# Side-chain changes in a minibinder against an ASCH domain-containing protein

The target was an ASCH domain-containing protein from Poribacteria bacterium.

Target sequence: MKYHIAILAPGWSELILDGSKTIESRFTKVRCAPFGKVHEGDIVYLKESGGLVKGMFTVAKVETFENLTDAQICDLFYKEYREQIFSDVSASMQRPPEKWLTAKHATLVHIADPIAFEKPFPYQQKGRSAWLVLDTPLHEGHNA

Starting binder sequence: METNEEFLEKFPDLRKYVKKAEEYIKENPPDAKTDEEFVEAFLDALKKFAAQELGPHGLSKENIRFGKKGGKMYRVLERIALRLWNELKAQ

The predicted pose of the binder on its target:
């Protein structure tokens, strides 16, 4: 079992922690975390960019895609996972994010049992990766 | 509109904690005088059972929250708690 930190744009973590957004997706040009690094039963901490670690979820299922074409990306958006990835925001979205259309790889992390933290805590990130893989849990109670 | 049961089917551990909290509250009724007091007691029991499983992952009872107050997850759990409260008052 592994632990992860998913770094998200502001606002998306709340939809996860409220149970509205049930897939966290990563579309990338190259193979990088979480692709091939996240598995069912892993724990994912949610950190907003420039913000605190606000909660966590358990990985229910992982789906991976490689050698994506624009047609496959459109199917993932229009036919399959739009609501699960974008929640209530999906109604205002008319097309996939531009970032998806340049991707060759995708990881869809299905979210179980999100837990918000009463006392969000900082994490001092080294580097600029949007997804970090850890061997051990973060210790929230140590500094609270 | 999504039912409470449909919501909980997506979250099997939460559903398990809810079942345990309901059983605990039935056997250990809180000294609640208002709806708000009962909901707080139910959520406290829920956090207790979640903490028993999440402690190995570094998460204490004091830092567990189930969604934002007034949000979708909170409202589902609030409705479950108040339904139990009404059942207990009817006995």
């Amino acid at each position: 079992m592994k632990y992860h930190i998913a770094i998200l744009a502001p606002g998306w973590s709340e939809l996860i922690l409220d149970g509205s957004k049930t897939i966290e997706s990563r579309f990338t040009k190259v193979r990088c975390a979480p692709f091939g690094k996240v598995h069912e039963g892993d724990i994912v901490y949610l950190k907003e960019s420039g913000g605190l670690v606000k909660g966590m979820f358990t990985v229910a299922k992982v789906e991976t895609f490689e050698n994506l074409t624009d047609a496959q990306i459109c199917d993932l958006f229009y036919k399959e996972y739009r609501e699960q990835i974008f929640s209530d925001v999906s109604a205002s979205m008319q097309r996939p994010p531009e970032k998806w259309l340049t991707a060759k790889h995708a990881t869809l992390v299905h979210i179980a049992d999100p837990i918000a933290f009463e006392k969000p805590f900082p994490y001092q990130q080294k580097g600029r990766s949007a997804w970090l893989v850890l061997d051990t849990p973060l210790h929230e109670g140590h500094n609270a | 509109m999504e039912t409470n049961e449909e919501f909980l089917e997506k979250f099997p551990d939460l559903r398990k904690y809810v079942k345990k909290a309901e059983e605990y509250i039935k056997e250990n009724p809180p000294d609640a005088k208002t709806d708000e007091e009962f909901v707080e007691a139910f959520l406290d029991a829920l956090k207790k059972f979640a903490a028993q499983e999440l402690g190995p992952h570094g998460l204490s009872k004091e830092n567990i929250r189930f969604g934002k107050k007034g949000g979708k997850m909170y409202r589902v759990l609030e409705r479950i708690a108040l339904r139990l409260w009404n059942e207990l008052k009817a006995q």

All structures and effects on binding described here are computed predictions, and none has been tested by experiment.

## 1. Mutant L54M/S60P/M73F

L54M/S60P/M73F scored far below the starting design, the initial baseline, and was discarded. No reliable binding arrangement emerged. Originally, Leu54 in binder helix 3 lay against target Ile115, loop residue Ser60 hydrogen-bonded to target Glu140, and Met73 in helix 4 touched target Asp18 and Pro114. Proline lacks serine's hydroxyl and backbone NH, and a rigid ring may fit poorly in methionine's place, but these effects could not be separated.

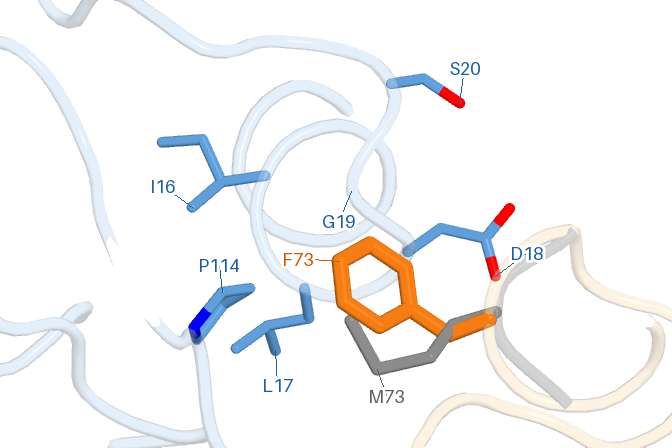
M73F overlaid on the earlier pose near target Asp18 and Pro114, with the old side chain gray, the new one orange and target residues blue. Dashes in these pictures mark polar contacts in a single prediction; the text goes by what most predictions agree on, which may be fewer bonds.

## 2. Mutant F7L/G58S/I64L

F7L/G58S/I64L scored below the baseline. In binder helix 1, Phe7 had rested on target Gly19, whereas Leu7 found no lasting contact. In the loop, Leu64 only grazed target Ile115, against which Ile64 had nestled, and Ser58 was as peripheral as the glycine. Binder Phe11 also lost target Ala112 and Pro114. New polar contacts with target Asp113 apparently did not compensate for the looser packing.

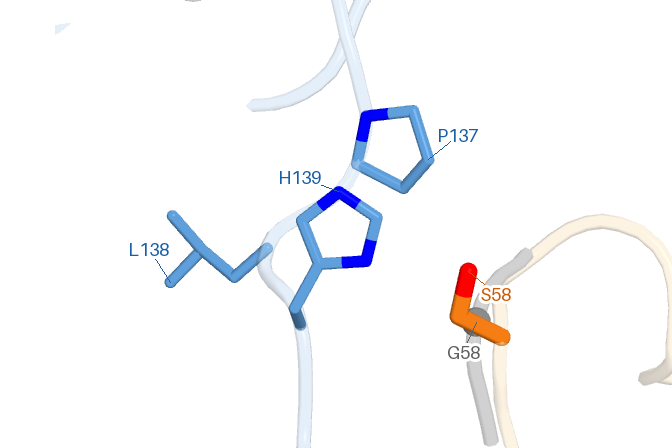
G58S beside target Pro137, Leu138 and His139.

## 3. Mutant F7V/S60M/F66L

F7V/S60M/F66L was predicted to be very harmful. The complex was too uncertain to assign new contacts. Smaller side chains replaced the binder rings that had covered target Gly19 (Phe7) and Ile115 (Phe66), while Met60 lacked the hydroxyl available for bonding to target Glu140. Any of these losses could have contributed.

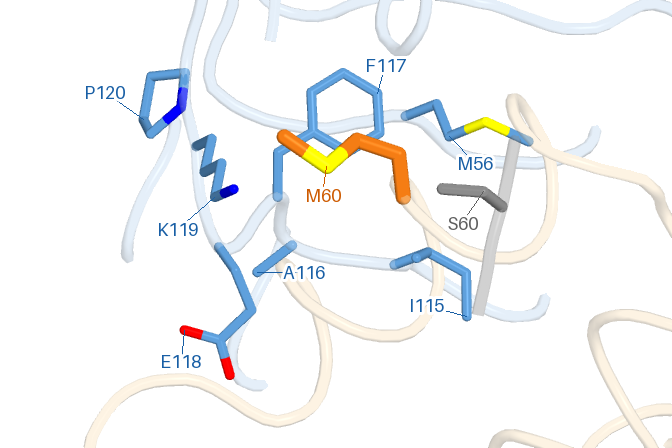
S60M overlaid on the earlier pose near target Phe117, Glu118 and Lys119.

## 4. Mutant H57Y/L59S/I64Y

H57Y/L59S/I64Y scored below the baseline. The binder adopted a different pose. Its His57 had sat against target Met1, Tyr3 and Ile43, and Leu59 against target Met56, Ile115 and Phe117. Now Tyr57 met target Cys74 and Tyr78, Ser59 had no steady partner, and Tyr64 lay by target Asp88 instead of Ile115. The more polar loop may have suited the original hydrophobic patch less well.

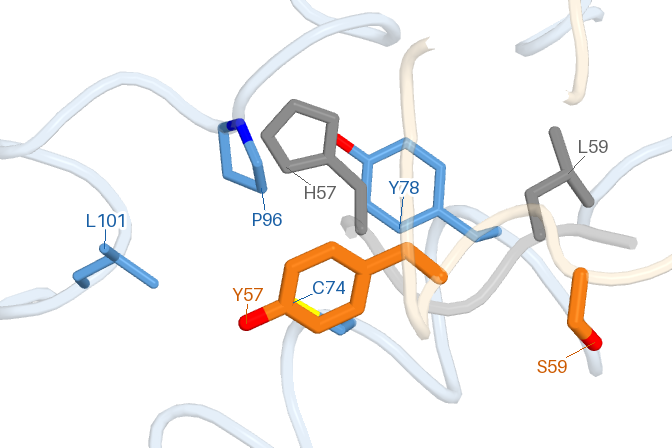
H57Y and L59S with target Cys74, Tyr78, Pro96 and Leu101, the old binder superimposed on the new pose.

## 5. Mutant K47N/G58D

K47N/G58D fell far below the baseline. Its placement on the target was uncertain. Lys47 in binder helix 3 had formed a salt bridge with target Glu118, which neutral asparagine cannot do. Aspartate replaced a flexible loop glycine near target Glu140, so charge repulsion or loop strain may have added to the cost.

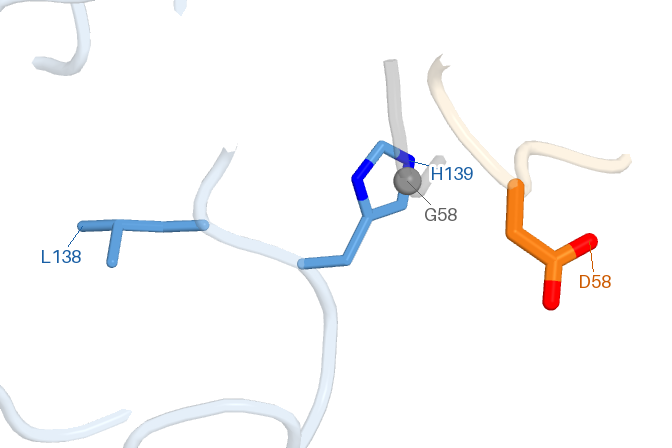
G58D near target Leu138 and His139.

## 6. Mutant L59D/I64R

The L59D/I64R pair was predicted to be strongly harmful. No dependable pose was found. Binder Leu59 and Ile64 had both touched target Ile115, with Leu59 also reaching Met56 and Phe117. Charged groups are costly to remove from water and were probably poor partners for this nonpolar surface.

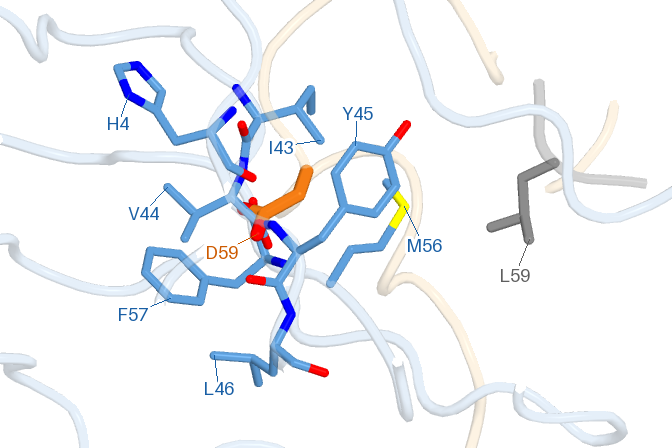
L59D overlaid on the earlier pose near target Ile43, Tyr45 and Met56.

## 7. Mutant F7Q/E62Q/R65Q

F7Q/E62Q/R65Q scored well below the baseline. Its contacts could not be trusted. Binder Arg65 had lain along target Ala116, bonded backbone to backbone, and formed a salt bridge with Glu118. Glutamine could in principle retain the backbone bond but not the charge pairing. The Phe7 ring over target Gly19 was also removed, while binder Glu62 had only skimmed target Glu118.

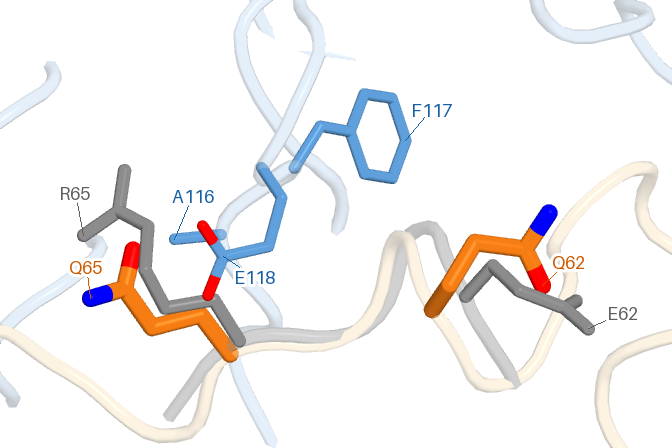
R65Q and E62Q beside target Ala116, Phe117 and Glu118.

## 8. Mutant N63M/K68S

N63M/K68S scored above the baseline and replaced it. Binder loop residue Asn63 had touched target Phe117 and hydrogen-bonded to Glu118, Lys119 and Glu140. Met63 kept only the backbone pairing with Glu118 among these bonds and leaned against target His139, as binder Leu59 now did. Ser68, like the lysine, made only slight contact with target Asp18. Elsewhere, binder Lys10 gained a bond to the target Gly19 backbone, and Ser60 lost its side-chain bond to target Glu140. Nonpolar packing may have outweighed the lost hydrogen bonds, although neither change was tested alone.

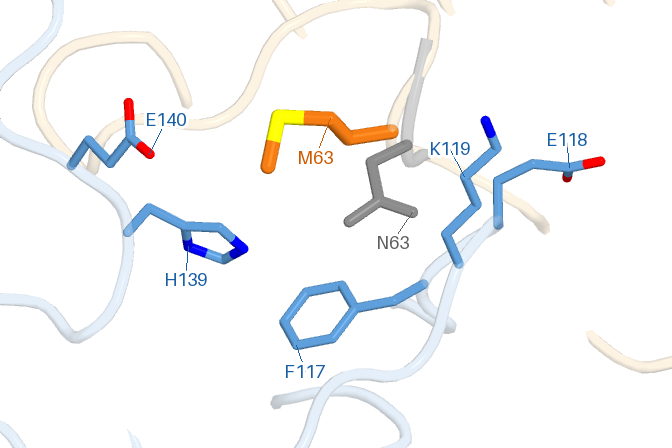
N63M among target Phe117, Glu118, Lys119, His139 and Glu140.

## 9. Mutant F7L/L59M/M73L

Against the new baseline, F7L/L59M/M73L was predicted to be very harmful. The binder could not be placed with confidence. Its Phe7 had contacted target Gly19, Leu59 had met target Met56, Phe117 and His139, and Met73 had lain against target Asp18 and Pro114. All the replacements were hydrophobic, suggesting that shape mattered as well.

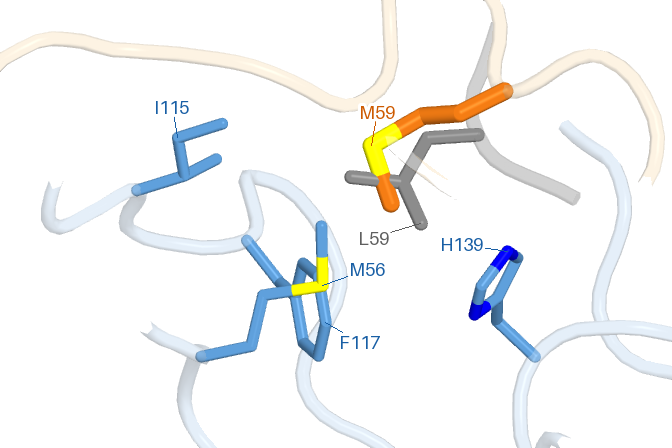
L59M near target Met56, Ile115, Phe117 and His139.

## 10. Mutant F11Y/P56V

F11Y/P56V scored far below the baseline. The pose shifted, leaving neither new residue in steady contact. Binder Phe11, in the loop after helix 1, had covered target Gly19, Thr22 and Pro114, whereas binder Pro56 had only brushed target Tyr3. Neighboring binder Lys10 also lost its contacts. The added hydroxyl may not have fitted, or removing proline may have altered its loop.

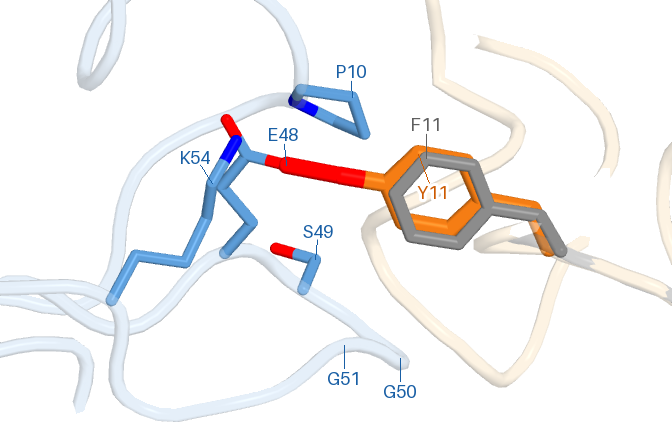
F11Y with target Pro10, Glu48, Ser49 and Lys54, the old binder superimposed on the new pose.

## 11. Mutant P56K/H57F

P56K/H57F was predicted to be harmless but scored about level with the baseline, which was retained. Binder Phe57 kept histidine's contacts with target Met1, Tyr3 and Ile43 and added Met56, while losing the hydrogen bond to Tyr3. Lys56 remained peripheral, near target Asn143. Ring packing at binder position 57 therefore seemed able to do without that hydrogen bond.

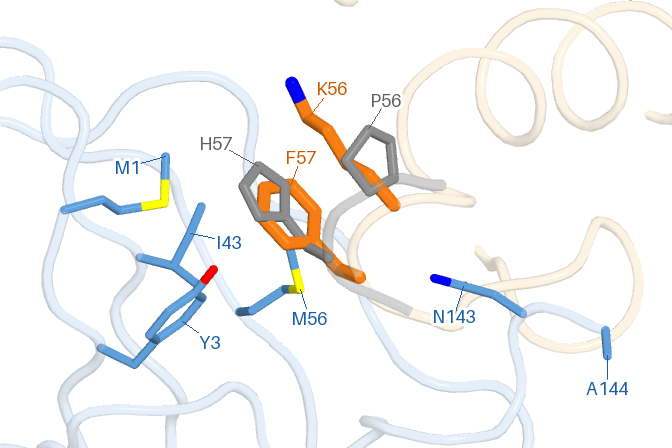
H57F and P56K with target Met1, Tyr3, Ile43, Met56 and Asn143.

## 12. Mutant R65E/K72Y/M73N

R65E/K72Y/M73N scored far below the baseline. No credible complex was obtained. Binder Arg65 had lain against target Ala116 and Glu118, where glutamate would bring like charges together. In helix 4, polar asparagine replaced the methionine touching target Pro114, and a bulky tyrosine replaced a lysine at the margin near target Asp18 and Ser20. Each was a plausible liability.

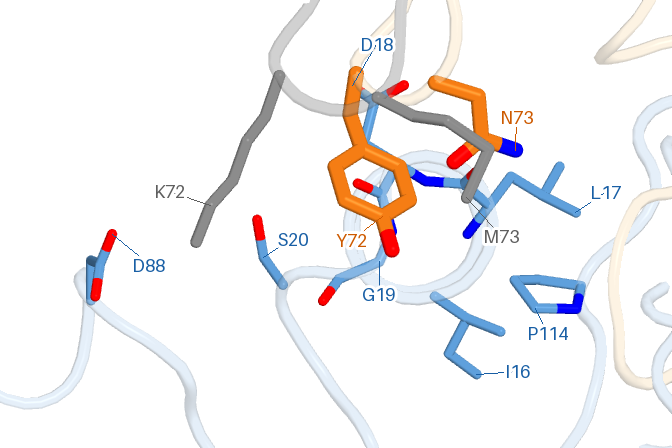
M73N and K72Y overlaid on the earlier pose near target Asp18, Ser20 and Pro114.

## 13. Mutant M63F/G67R/S68D

A large drop below the baseline followed M63F/G67R/S68D. The pose was unresolved. Phenylalanine replaced the flexible binder Met63 beside target His139. Binder Gly67 and Ser68 had both sat near target Asp18, where arginine might crowd the loop and aspartate might be repelled.

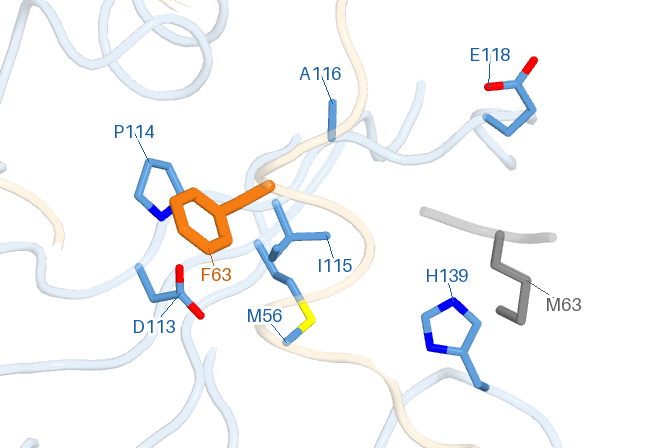
M63F overlaid on the earlier pose near target Ile115, Ala116, Glu118 and His139.

## 14. Mutant L14M/P29L/L59V

L14M/P29L/L59V was predicted to be helpful and became the baseline. In binder helix 2, Leu14 had scarcely reached target Asp113, whereas Met14 rested against it and formed a backbone hydrogen bond with Ala112. Nearby, binder Phe11 gained target Ile111, and binder Pro12 gained target Ala60 and Ala112. Val59 gave up most of leucine's packing, binder Met63 left target His139, and position 29 stayed off the interface. Closer seating around helix 2 may have outweighed the losses, but no single change could be credited.

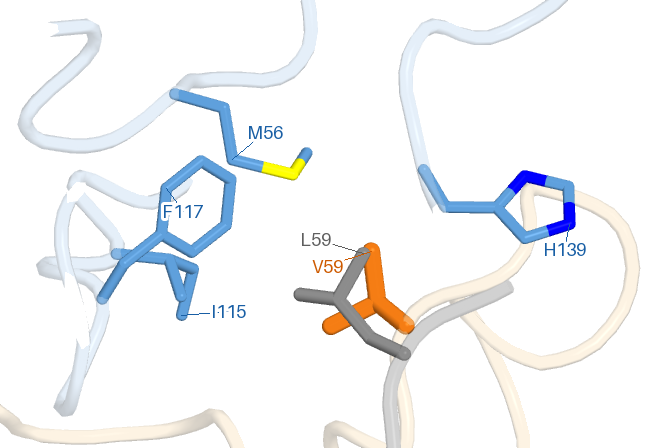
L59V near target Met56, Ile115, Phe117 and His139.

## 15. Mutant F11W/G71A

F11W/G71A was predicted to be severely harmful. No trustworthy pose remained. Binder Phe11 had fitted among target Gly19, Thr22, Ile111, Ala112 and Pro114, a site possibly too small for tryptophan. Alanine might also have strained the binder loop at Gly71, on the fringe of target Asp18.

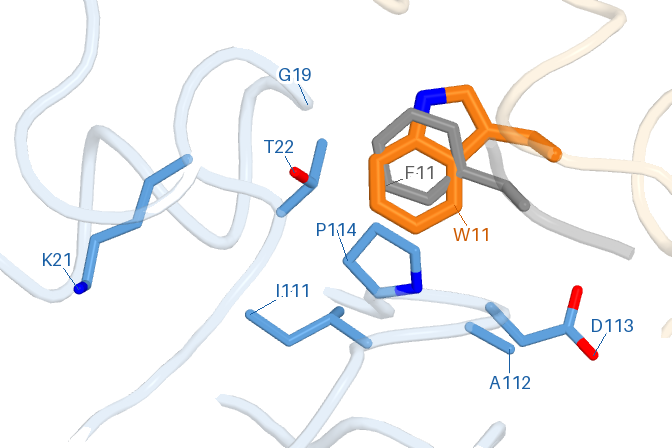
F11W among target Gly19, Thr22, Ile111, Ala112 and Pro114.

## 16. Mutant F7L/F11E/M63K

F7L/F11E/M63K scored far below the baseline. Binder Leu7 again lost target Gly19. Glu11 exchanged phenylalanine's broad packing for a bond to the backbone of target Asp113, close to that residue's negative charge, and binder Lys10 and Pro12 lost their packing too. Lys63 preserved the backbone pairing with target Glu118 but lay against Glu140 and His142 instead of Phe117. Losing both aromatic rings was a likely cause.

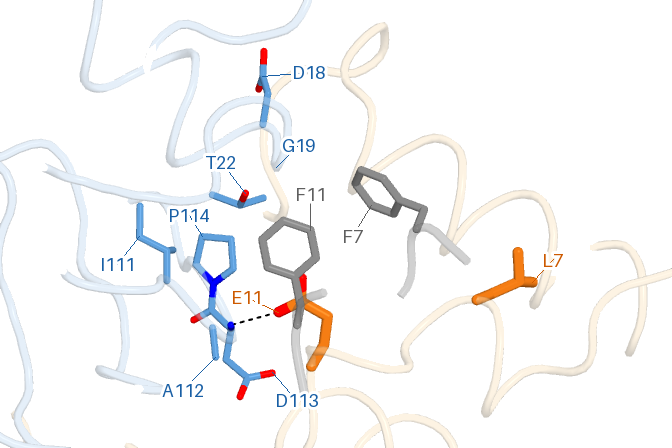
F11E and F7L near target Gly19, Thr22, Asp113 and Pro114.

## 17. Mutant K10A/E62D/K72L

K10A/E62D/K72L scored below the baseline. Lys10 in binder helix 1 had lain against target Thr22, whereas the short Ala10 only grazed Ile111. Binder positions 62 and 72 stayed marginal, and Met63 gained contact with target Glu140. The lost Thr22 contact may have mattered, although it also disappeared without penalty in mutant 11, so the contacts did not fully explain the decline.

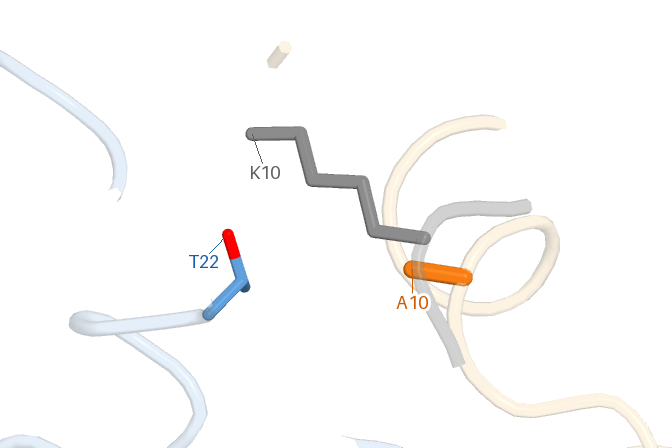
K10A beside target Thr22.

## The resulting design and the target's preferences

The best design was mutant 14, which carried L14M/P29L/L59V/N63M/K68S and scored far above the starting design, with a confidently modeled interface.

Final binder sequence: METNEEFLEKFPDMRKYVKKAEEYIKENLPDAKTDEEFVEAFLDALKKFAAQELGPHGVSKEMIRFGSKGGKMYRVLERIALRLWNELKAQ

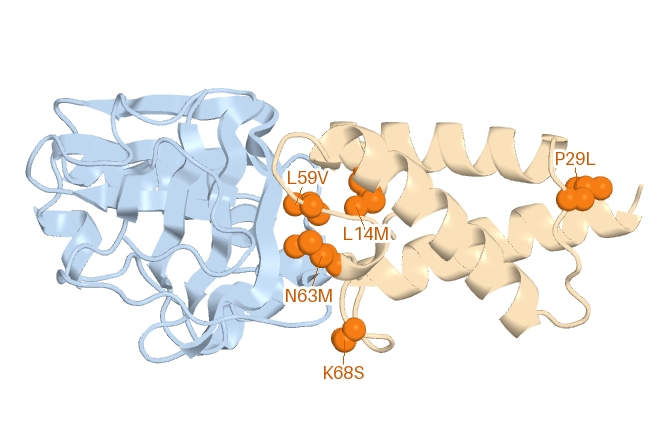
The whole final complex, with the target pale blue, the binder pale orange and side chains differing from the start shown as orange spheres.

Because changes were always combined, preferences at single positions remain inferences. Around target Gly19, Thr22 and Ile111 to Pro114, the predictions favored phenylalanine at binder positions 7 and 11, a long side chain such as lysine at 10, and methionine at 14 and 73. In the final model, binder Tyr17 hydrogen-bonded to target Asp113, and Ser68 to target Asp18.

Along target Ile115 to Glu118, they favored backbone pairing through binder Met63 and Arg65, with nonpolar Leu54, Ile64 and Phe66 covering Ile115. Histidine or phenylalanine at binder position 57 suited target Met1, Tyr3 and Ile43, and either leucine or valine was accommodated at 59.

The predictions disfavored mutants that replaced Phe7, Phe11, Ile64 or Met73, even conservatively, or that put polar residues at 59. They also argued against new acidic side chains near target Asp18, Asp113, Glu118 and Glu140, and against replacing the binder's loop glycines at 58, 67 and 71.